# Substitutions in a minibinder against L-threonylcarbamoyladenylate synthase

The binder covered a helix near the N-terminus of the target, L-threonylcarbamoyladenylate synthase from an unclassified Cenarchaeum, along with nearby loops and an adjoining patch. All structures and binding effects here were computed, not measured.

Target sequence: MKRMEGVSCSDVNIDLAARMVQQGSVIVFPTDTVYGIGCDPYNRDGIQRIYDIKGRSRSKPLPVLAKSIDIIQQMAIITDNARRLAERFWPGPLTVILHMRRDGPTHLSHNNKIAVRIPDGACIKKLLDRCDCIVGSSANISGRGSSKTLQDIDVPCDMAIDGGVIPSVGESSIVDATGDNMVVLRQGAISGEYIQY

Starting binder, 82 residues: SRNFDGWTPREARAEMRRIERRVRRPDARVRELMGMQPAVAAAPLSRRRKARENNQGQAQILPKLRMMLELNRQLDRLARLL

Modelled complex:
């Protein structure tokens, strides 16, 4: 298997990655859960390229990793339930689905919803310090497993950041917090029982 | 993409210094974009959307960024020889 060459998570390489994201490039990067593939959430061509790379249905939104709740608030409507989840679990391995604001990244929307997370990893935090937010889907062809090492990545990209082996139990949990009741859509790193109580 | 197999640590160090001088002195346009911003972090997301659209219509900086990426890869390869 042909392996992609990554660069270290140094400040110089992270500066370069952020500039490439700004220019519409598709980047593979480590997170606190699994390796992610992403681009600028506001770049239509980059987003389409990620859907094509992954073979992913356009009905499945790509999650956005964000630096802070203030950044998320510019893209999404934060419900009282979502604020409580953020206080408990963010930064961390919980993805929350919210209604997208009018100024949100429209090319990621499905049914006016957006999936967001504040990740807890040193490398991704440095990247988000530069670009505020980035698409962060798992770096794999849809229907195949996610990867915790760069050596196992099976998708193309313009730049790869090598953060070594990610010491996580797996992908984030996903909860829909758009309604009055939270709905657990995926039990990942946080059990559905714990999310709900 | 350059392969440094068989290089001595002395040769690797010399080449790393040469590459680092290039990285520290990119042309003025790339330096302007890489060194002037964290303006992305300081501006509302909607304004950054408009600015990104304008930059894509005005400038071709991706080849310079790809060159910087290749130089950083070469630094990483050379560092393994030390």
């Amino acid at each position: 298997m042909k392996r992609m060459e990554g660069v270290s998570c140094s400040d110089v390489n992270i500066d370069l990655a952020a500039r490439m994201v700004q220019q519409g490039s598709v980047i593979v990067f480590p997170t606190d859960t699994v390796y992610g593939i992403g681009c600028d959430p506001y770049n239509r061509d980059g987003i389409q390229r990620i859907y094509d790379i992954k073979g992913r249905s356009r009905s499945k939104p790509l999650p956005v990793l964000a630096k802070s709740i203030d950044i998320i608030q510019q893209m999404a409507i934060i419900t009282d339930n979502a604020r409580r989840l953020a206080e408990r679990f963010w930064p961390g391995p919980l993805t929350v689905i919210l209604h997208m604001r009018r100024d949100g990244p429209t090319h990621l929307s499905h049914n006016n919803k957006i999936a967001v997370r504040i990740p807890d990893g040193a490398c991704i935090k440095k990247l988000l310090d530069r670009c505020d937010c980035i698409v962060g889907s798992s770096a794999n062809i849809s229907g195949r497993g996610s990867s915790k090492t760069l050596q196992d990545i099976d998708v193309p990209c313009d730049m790869a950041i090598d953060g070594g082996v990610i010491p996580s139990v797996g992908e984030s949990s996903i909860v829909d917090a758009t309604g009055d009741n939270m709905v657990v859509l995926r039990q990942g790193a946080i059990s559905g029982e714990y999310i709900q109580y | 993409s350059r392969n440094f197999d068989g290089w001595t640590p002395r040769e690797a160090r010399a080449e790393m210094r040469r590459i680092e001088r290039r990285v520290r002195r990119p042309d003025a346009r790339v330096r302007e974009l890489m060194g002037m911003q964290p303006a992305v972090a300081a501006a509302p997301l909607s304004r950054r959307r408009k600015a990104r659209e304008n930059n894509q219509g005005q400038a071709q900086i991706l080849p310079k960024l790809r060159m910087m990426l290749e130089l950083n890869r070469q630094l990483d390869r050379l560092a393994r020889l030390l």

The binder's second helix laid Leu65, Met68 and Leu69 around target Leu16, while its first helix met target Arg19. Between those helices, loop residue Leu45 reached the patch around target Tyr42. This design began as the current lead, the best so far, on which each step was built and against which it was judged.

## Step 1: L33Y and L45V

Binder Leu33 grazed target Arg19. Leu45 rested against target Tyr42, Gln74, Met75 and Cys133, with a backbone hydrogen bond to Gln74. With L33Y and L45V, the binder was predicted to bind far less tightly. No reliable pose emerged. Shorter, branched valine may have fitted the patch poorly, though neither substitution was isolated.

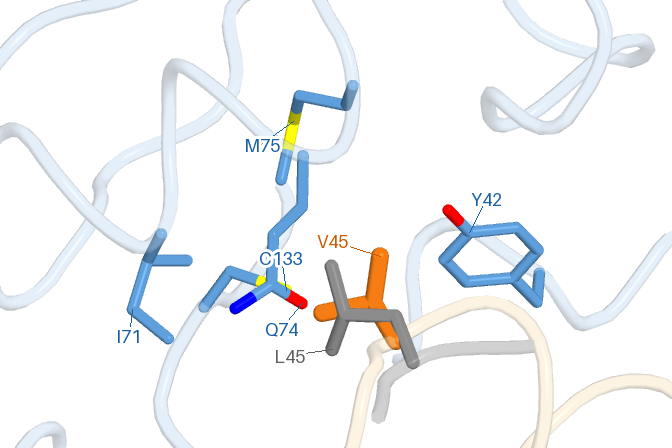
L45V beside target Tyr42, Gln74, Met75 and Cys133, with the old side chain gray, the new one orange and target residues blue. These views use one predicted model apiece and draw its polar contacts as dashes; the description keeps to bonds found in a majority of the models.

## Step 2: P44I and R49H

Binder Pro44, in the loop, brushed target Gln74, and Arg49, in the second helix, lay against target Tyr42. Once P44I and R49H were in the sequence, predicted affinity was much lower. The binder could not be placed confidently. Losing proline's rigidity or arginine's reach might have been responsible.

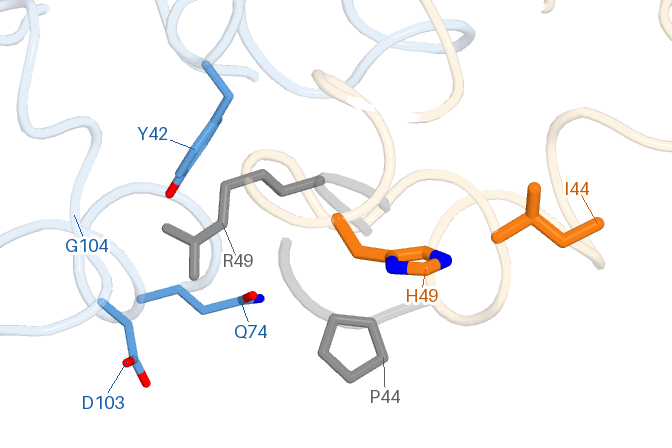
R49H and P44I, overlaid on the earlier pose, near target Tyr42 and Gln74.

## Step 3: E20R and M34L

In the binder's first helix, Glu20 had no lasting target contact, while Met34 touched target Leu16 and Arg19. With E20R and M34L, computed binding roughly stayed put, and the current lead stood. Arg20 found no steady partner and Leu34 kept only Arg19, suggesting that reaching Leu16 from here mattered little.

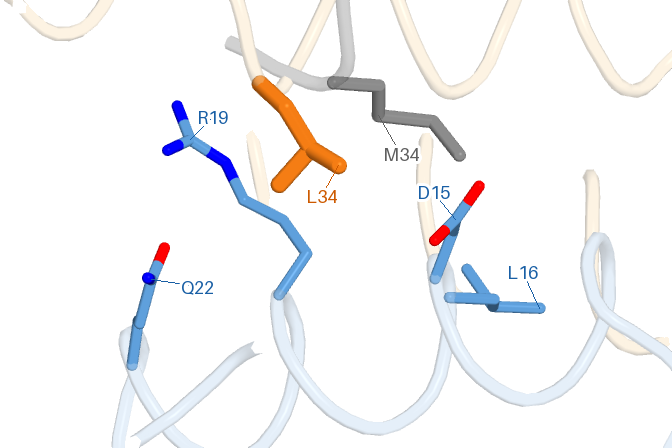
M34L beside target Leu16, Arg19 and Gln22.

## Step 4: L33Y and R73M

Binder Leu33 skimmed target Arg19, and Arg73, in the second helix, leaned on target Glu5. L33Y with R73M seemed to do little to predicted binding and was not kept. Tyr33 met Arg19 through packing and a backbone hydrogen bond, and also hydrogen-bonded to target Gln23. Met73 touched target Glu5 and Val7. The added contacts brought no net gain, but tolerance of tyrosine made L45V the likelier cause in step 1.

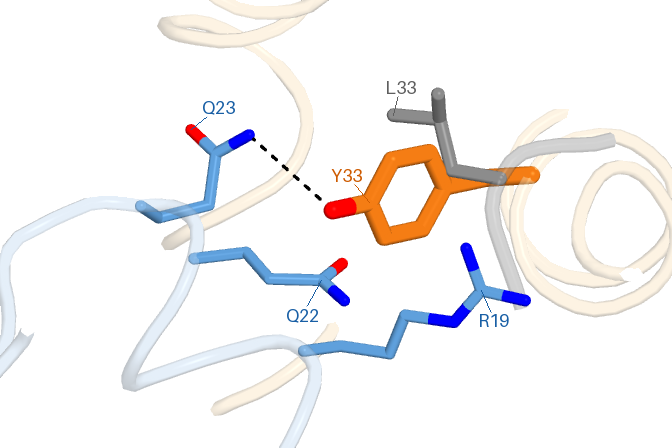
L33Y beside target Arg19, Gln22 and Gln23.

## Step 5: L62K and D76E

In the binder's second helix, Leu62 sat against target Gln23, and Asp76 lightly touched target Gly6, Val7, Ser8 and Asn13. With L62K and D76E, the modelled complex seemed far more loosely bound. Its arrangement was uncertain. A charge at position 62 could have been costly to bury, or glutamate too long beside the target loop.

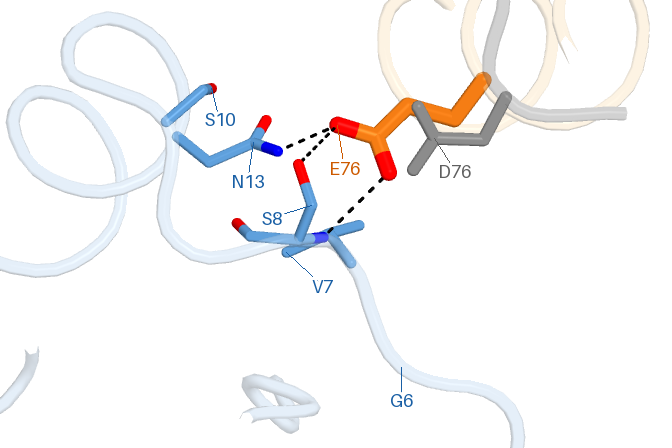
D76E beside target Gly6, Val7, Ser8 and Asn13.

## Step 6: L45K and L62N

Binder Leu45 occupied the target's Tyr42 patch, and Leu62 met target Gln23. The predicted effect of L45K and L62N was to weaken binding greatly. No dependable pose remained. Both substitutions made a nonpolar contact residue polar, so either could have spoiled the packing.

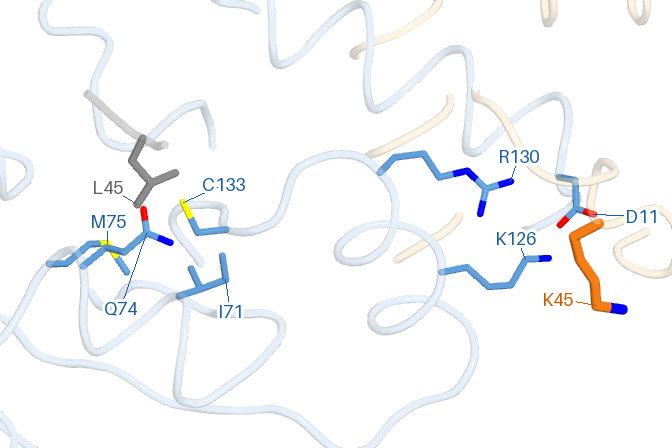
L45K, overlaid on the earlier pose, near target Gln74, Met75 and Cys133.

## Step 7: L33D and M34F

Binder Leu33 lay at the edge of target Arg19, and Met34 spanned target Leu16 and Arg19. With L33D and M34F, the binder was predicted to bind less tightly. Its placement was unreliable, so contacts offered no explanation. Aspartate is a poor helix former, and the rigid phenylalanine ring may have crowded the interface.

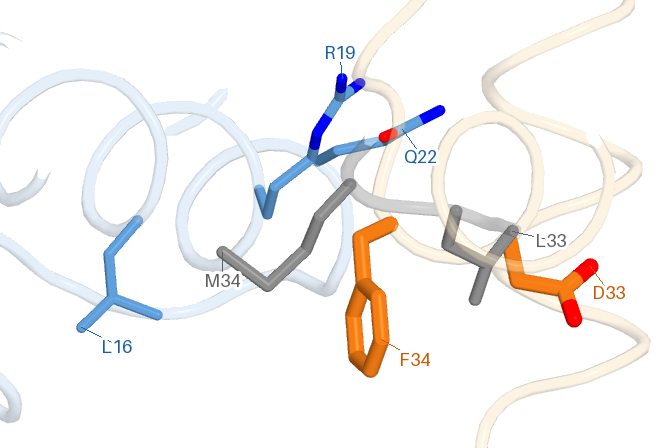
M34F and L33D, overlaid on the earlier pose, near target Leu16, Arg19 and Gln22.

## Step 8: R49L and L65F

Binder Arg49 touched target Tyr42, while Leu65 nestled among target Leu16, Arg19 and Met20. Once R49L and L65F were in place, expected affinity was lower. There was no trustworthy pose. Phenylalanine may have been too bulky for that site, although losing Arg49, as in step 2, was also a possible cause.

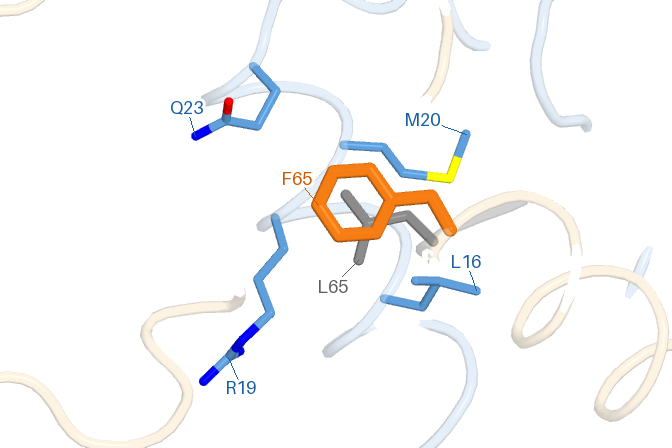
L65F among target Leu16, Arg19, Met20 and Gln23.

## Step 9: T8S and P38A

Neither binder Thr8, in a loop, nor Pro38, in the first helix, touched the target consistently. With T8S and P38A, predicted binding went up, and this variant became the current lead. The new residues made no steady contact either, so the cause was probably indirect. Alanine restores the backbone amide hydrogen that proline lacks and may have steadied the helix, but its share could not be separated from serine's.

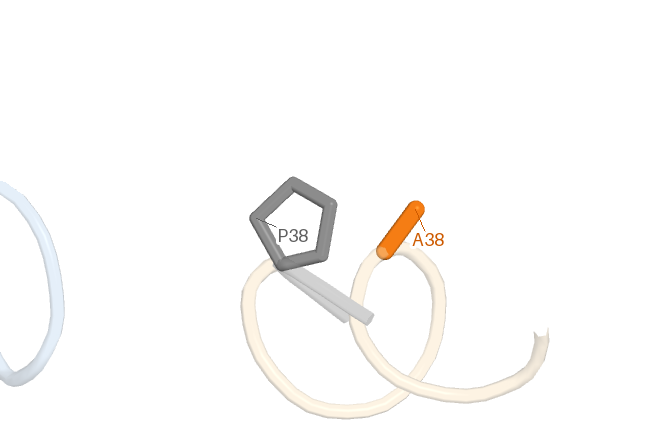
P38A, with the old binder overlaid on the new pose and no target residue near enough to draw.

## Step 10: Q56M and R77H

In the binder's second helix, Gln56 brushed target Gln23, and Arg77 formed a salt bridge with target Glu5. Q56M with R77H seemed to hurt predicted binding badly. Neither new residue held a target contact. Binder Arg73 also left Glu5, and Asp76 replaced Asn72 in hydrogen bonding to target Asn13. Histidine, shorter and mostly uncharged, plausibly loosened this end, though Q56M may have contributed.

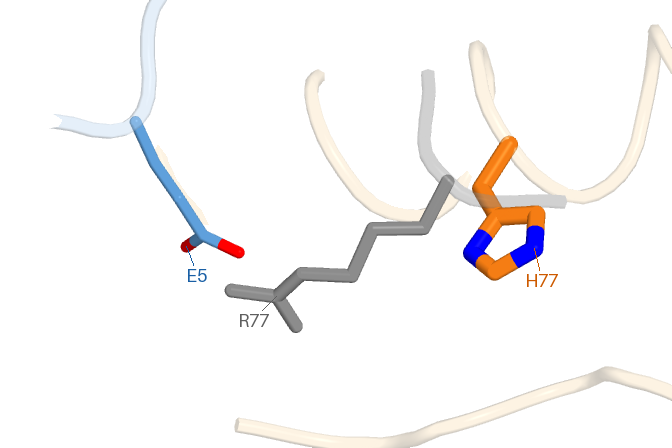
R77H near target Glu5.

## Step 11: I61N and L62K

Binder Ile61 pressed against target Gln23, while Leu62 now only grazed target Gln23 and Ser25. With I61N and L62K, the modelled complex seemed much more loosely bound. No pose was convincing. Every polar replacement of Leu62 had ended this way, suggesting a need for nonpolar character there, although each came with another substitution.

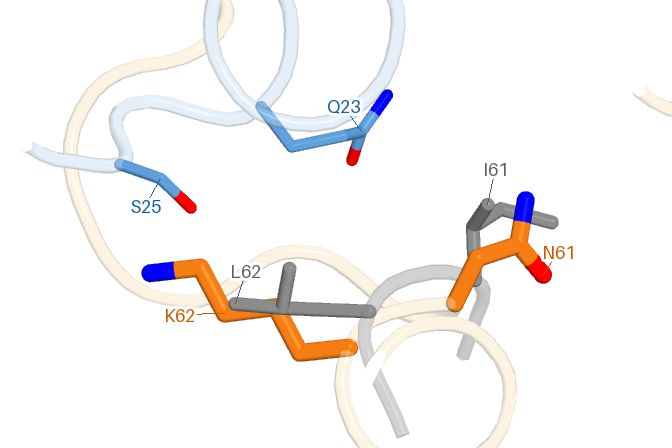
L62K and I61N near target Gln23 and Ser25.

## Step 12: Q58R and K64L

Binder Gln58 and Lys64, both in the second helix, lacked persistent target contacts. The predicted effect of Q58R and K64L was to strengthen binding greatly, and both joined T8S and P38A in the current lead.

Arg58 lay along target Gln23 and hydrogen-bonded to its backbone, while Leu64 had no steady target partner. The pose shifted, taking binder Leu45 away from target Tyr42 and Gln74 and bringing Met34 onto target Gln22. Binder Asp27 gained a salt bridge to target Arg19, although the like charge of binder Arg31 also came close to it. Arginine's long side chain suits the exposed carbonyls at a helix end and may have anchored the new pose. Leucine might also have stabilized the binder, so the credit stayed with the pair.

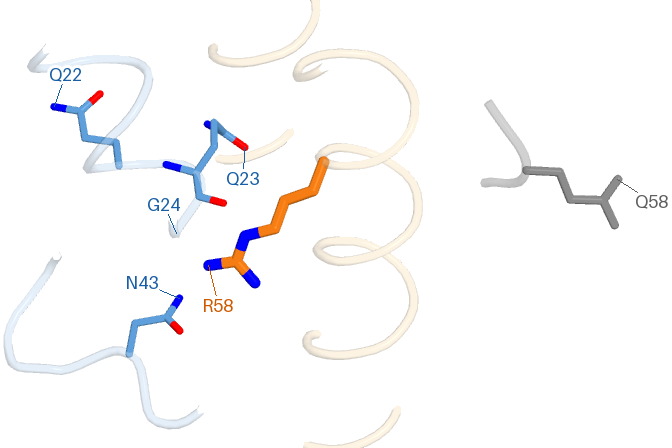
Q58R near target Gln22, Gln23, Gly24 and Asn43, with the old binder overlaid on the new pose.

## Step 13: L69M and R73K

Binder Leu69 touched target Leu16 and Met159, and Arg73 lay against target Glu5, hydrogen-bonding to its backbone. With L69M and R73K, the binder was predicted to bind about as tightly, and the current lead was retained. Met69 kept only Met159, Lys73 preserved the Glu5 interactions, and binder Asp76 settled against target Ser8. These conservative replacements apparently did much the same job.

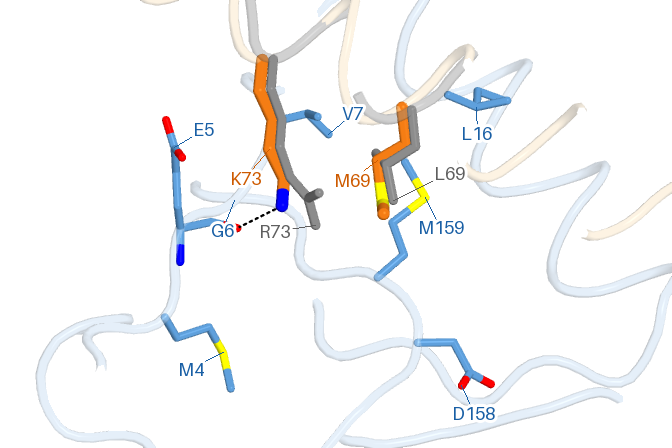
L69M and R73K near target Glu5, Leu16 and Met159.

## Step 14: Q37L and I61V

Binder Gln37, in the first helix, hydrogen-bonded to target Gln23, which Ile61 also touched. Once Q37L and I61V were in the sequence, computed affinity was far lower. Both new residues contacted Gln23, but the hydrogen bond was gone and the pose moved. Binder Asp27 lost target Arg19 and Met34 lost target Gln22, while binder Arg48 and Arg49 engaged target Asp132 and Tyr42. Leucine's lack of a side-chain amide, or valine's smaller size, may have unseated the first helix.

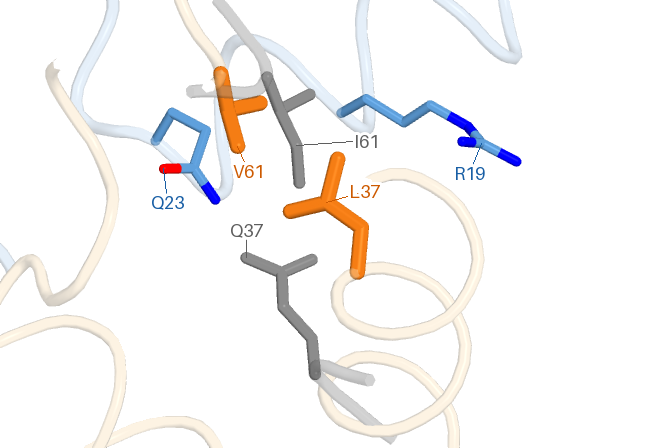
Q37L and I61V near target Arg19 and Gln23, with the old binder overlaid on the new pose.

## Step 15: L65I and N72Y

Binder Leu65 sat among target Leu16, Arg19 and Met20, and Asn72 hydrogen-bonded to target Asn13. With L65I and N72Y, predicted binding stayed about level, and neither was kept. Ile65 retained the same partners, Tyr72 lay on target Val12 and Leu16, and binder Val30 reached Arg19. New packing may have offset the lost hydrogen bond.

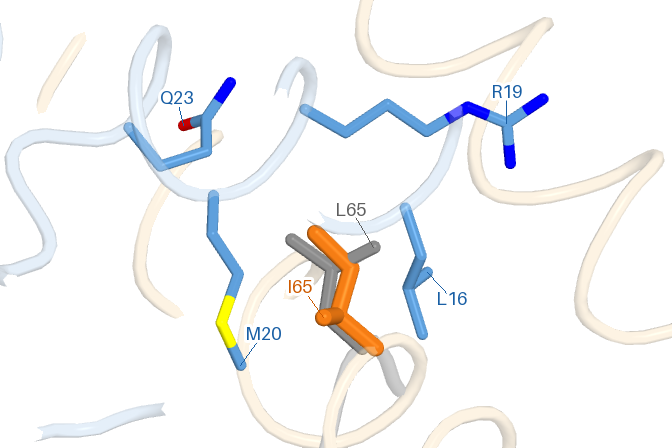
L65I among target Leu16, Arg19, Met20 and Gln23.

## The resulting design and what the target wanted

The best design came from step 12 and carried T8S, P38A, Q58R and K64L. It was predicted to bind far better than the start, with a confidently modelled interface.

Final sequence: SRNFDGWSPREARAEMRRIERRVRRPDARVRELMGMQAAVAAAPLSRRRKARENNQGRAQILPLLRMMLELNRQLDRLARLL

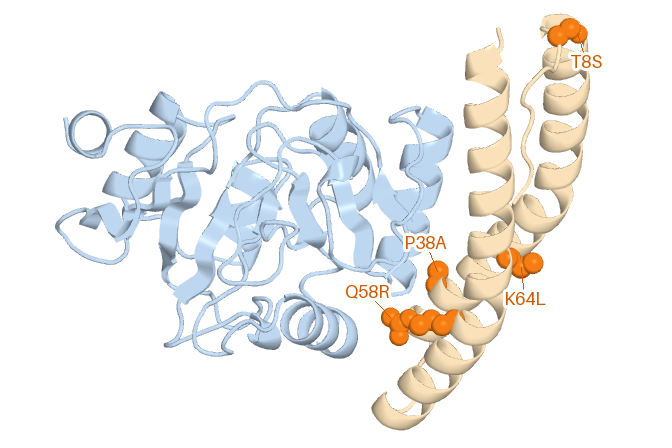
The whole final complex, with the target pale blue, the binder pale orange and side chains that differ from the start as orange spheres.

The predictions favored a nonpolar center, with binder Leu65, Met68 and Leu69 together covering target Leu16, Arg19, Met20 and Met159. Isoleucine at 65, methionine at 69 and tyrosine at 72 were tolerated. Around target Gln23, they favored hydrogen bonds from binder Gln37 and Arg58 beside nonpolar Ile61 and Leu62. Target Arg19 was met by an acid at binder position 27 and methionine or leucine at 34. At the far end, binder Arg77 paired with target Glu5 and Asp76 hydrogen-bonded to target Ser8 and Asn13, while position 73 accepted arginine, lysine or methionine.

Because substitutions came in pairs, the cautions remained inferences. The predictions disfavored variants with polar residues at binder positions 61 or 62, phenylalanine at 34 or 65, or replacements of Gln37, Asp76 or Arg77. In the starting pose, they also favored keeping Leu45 and Arg49.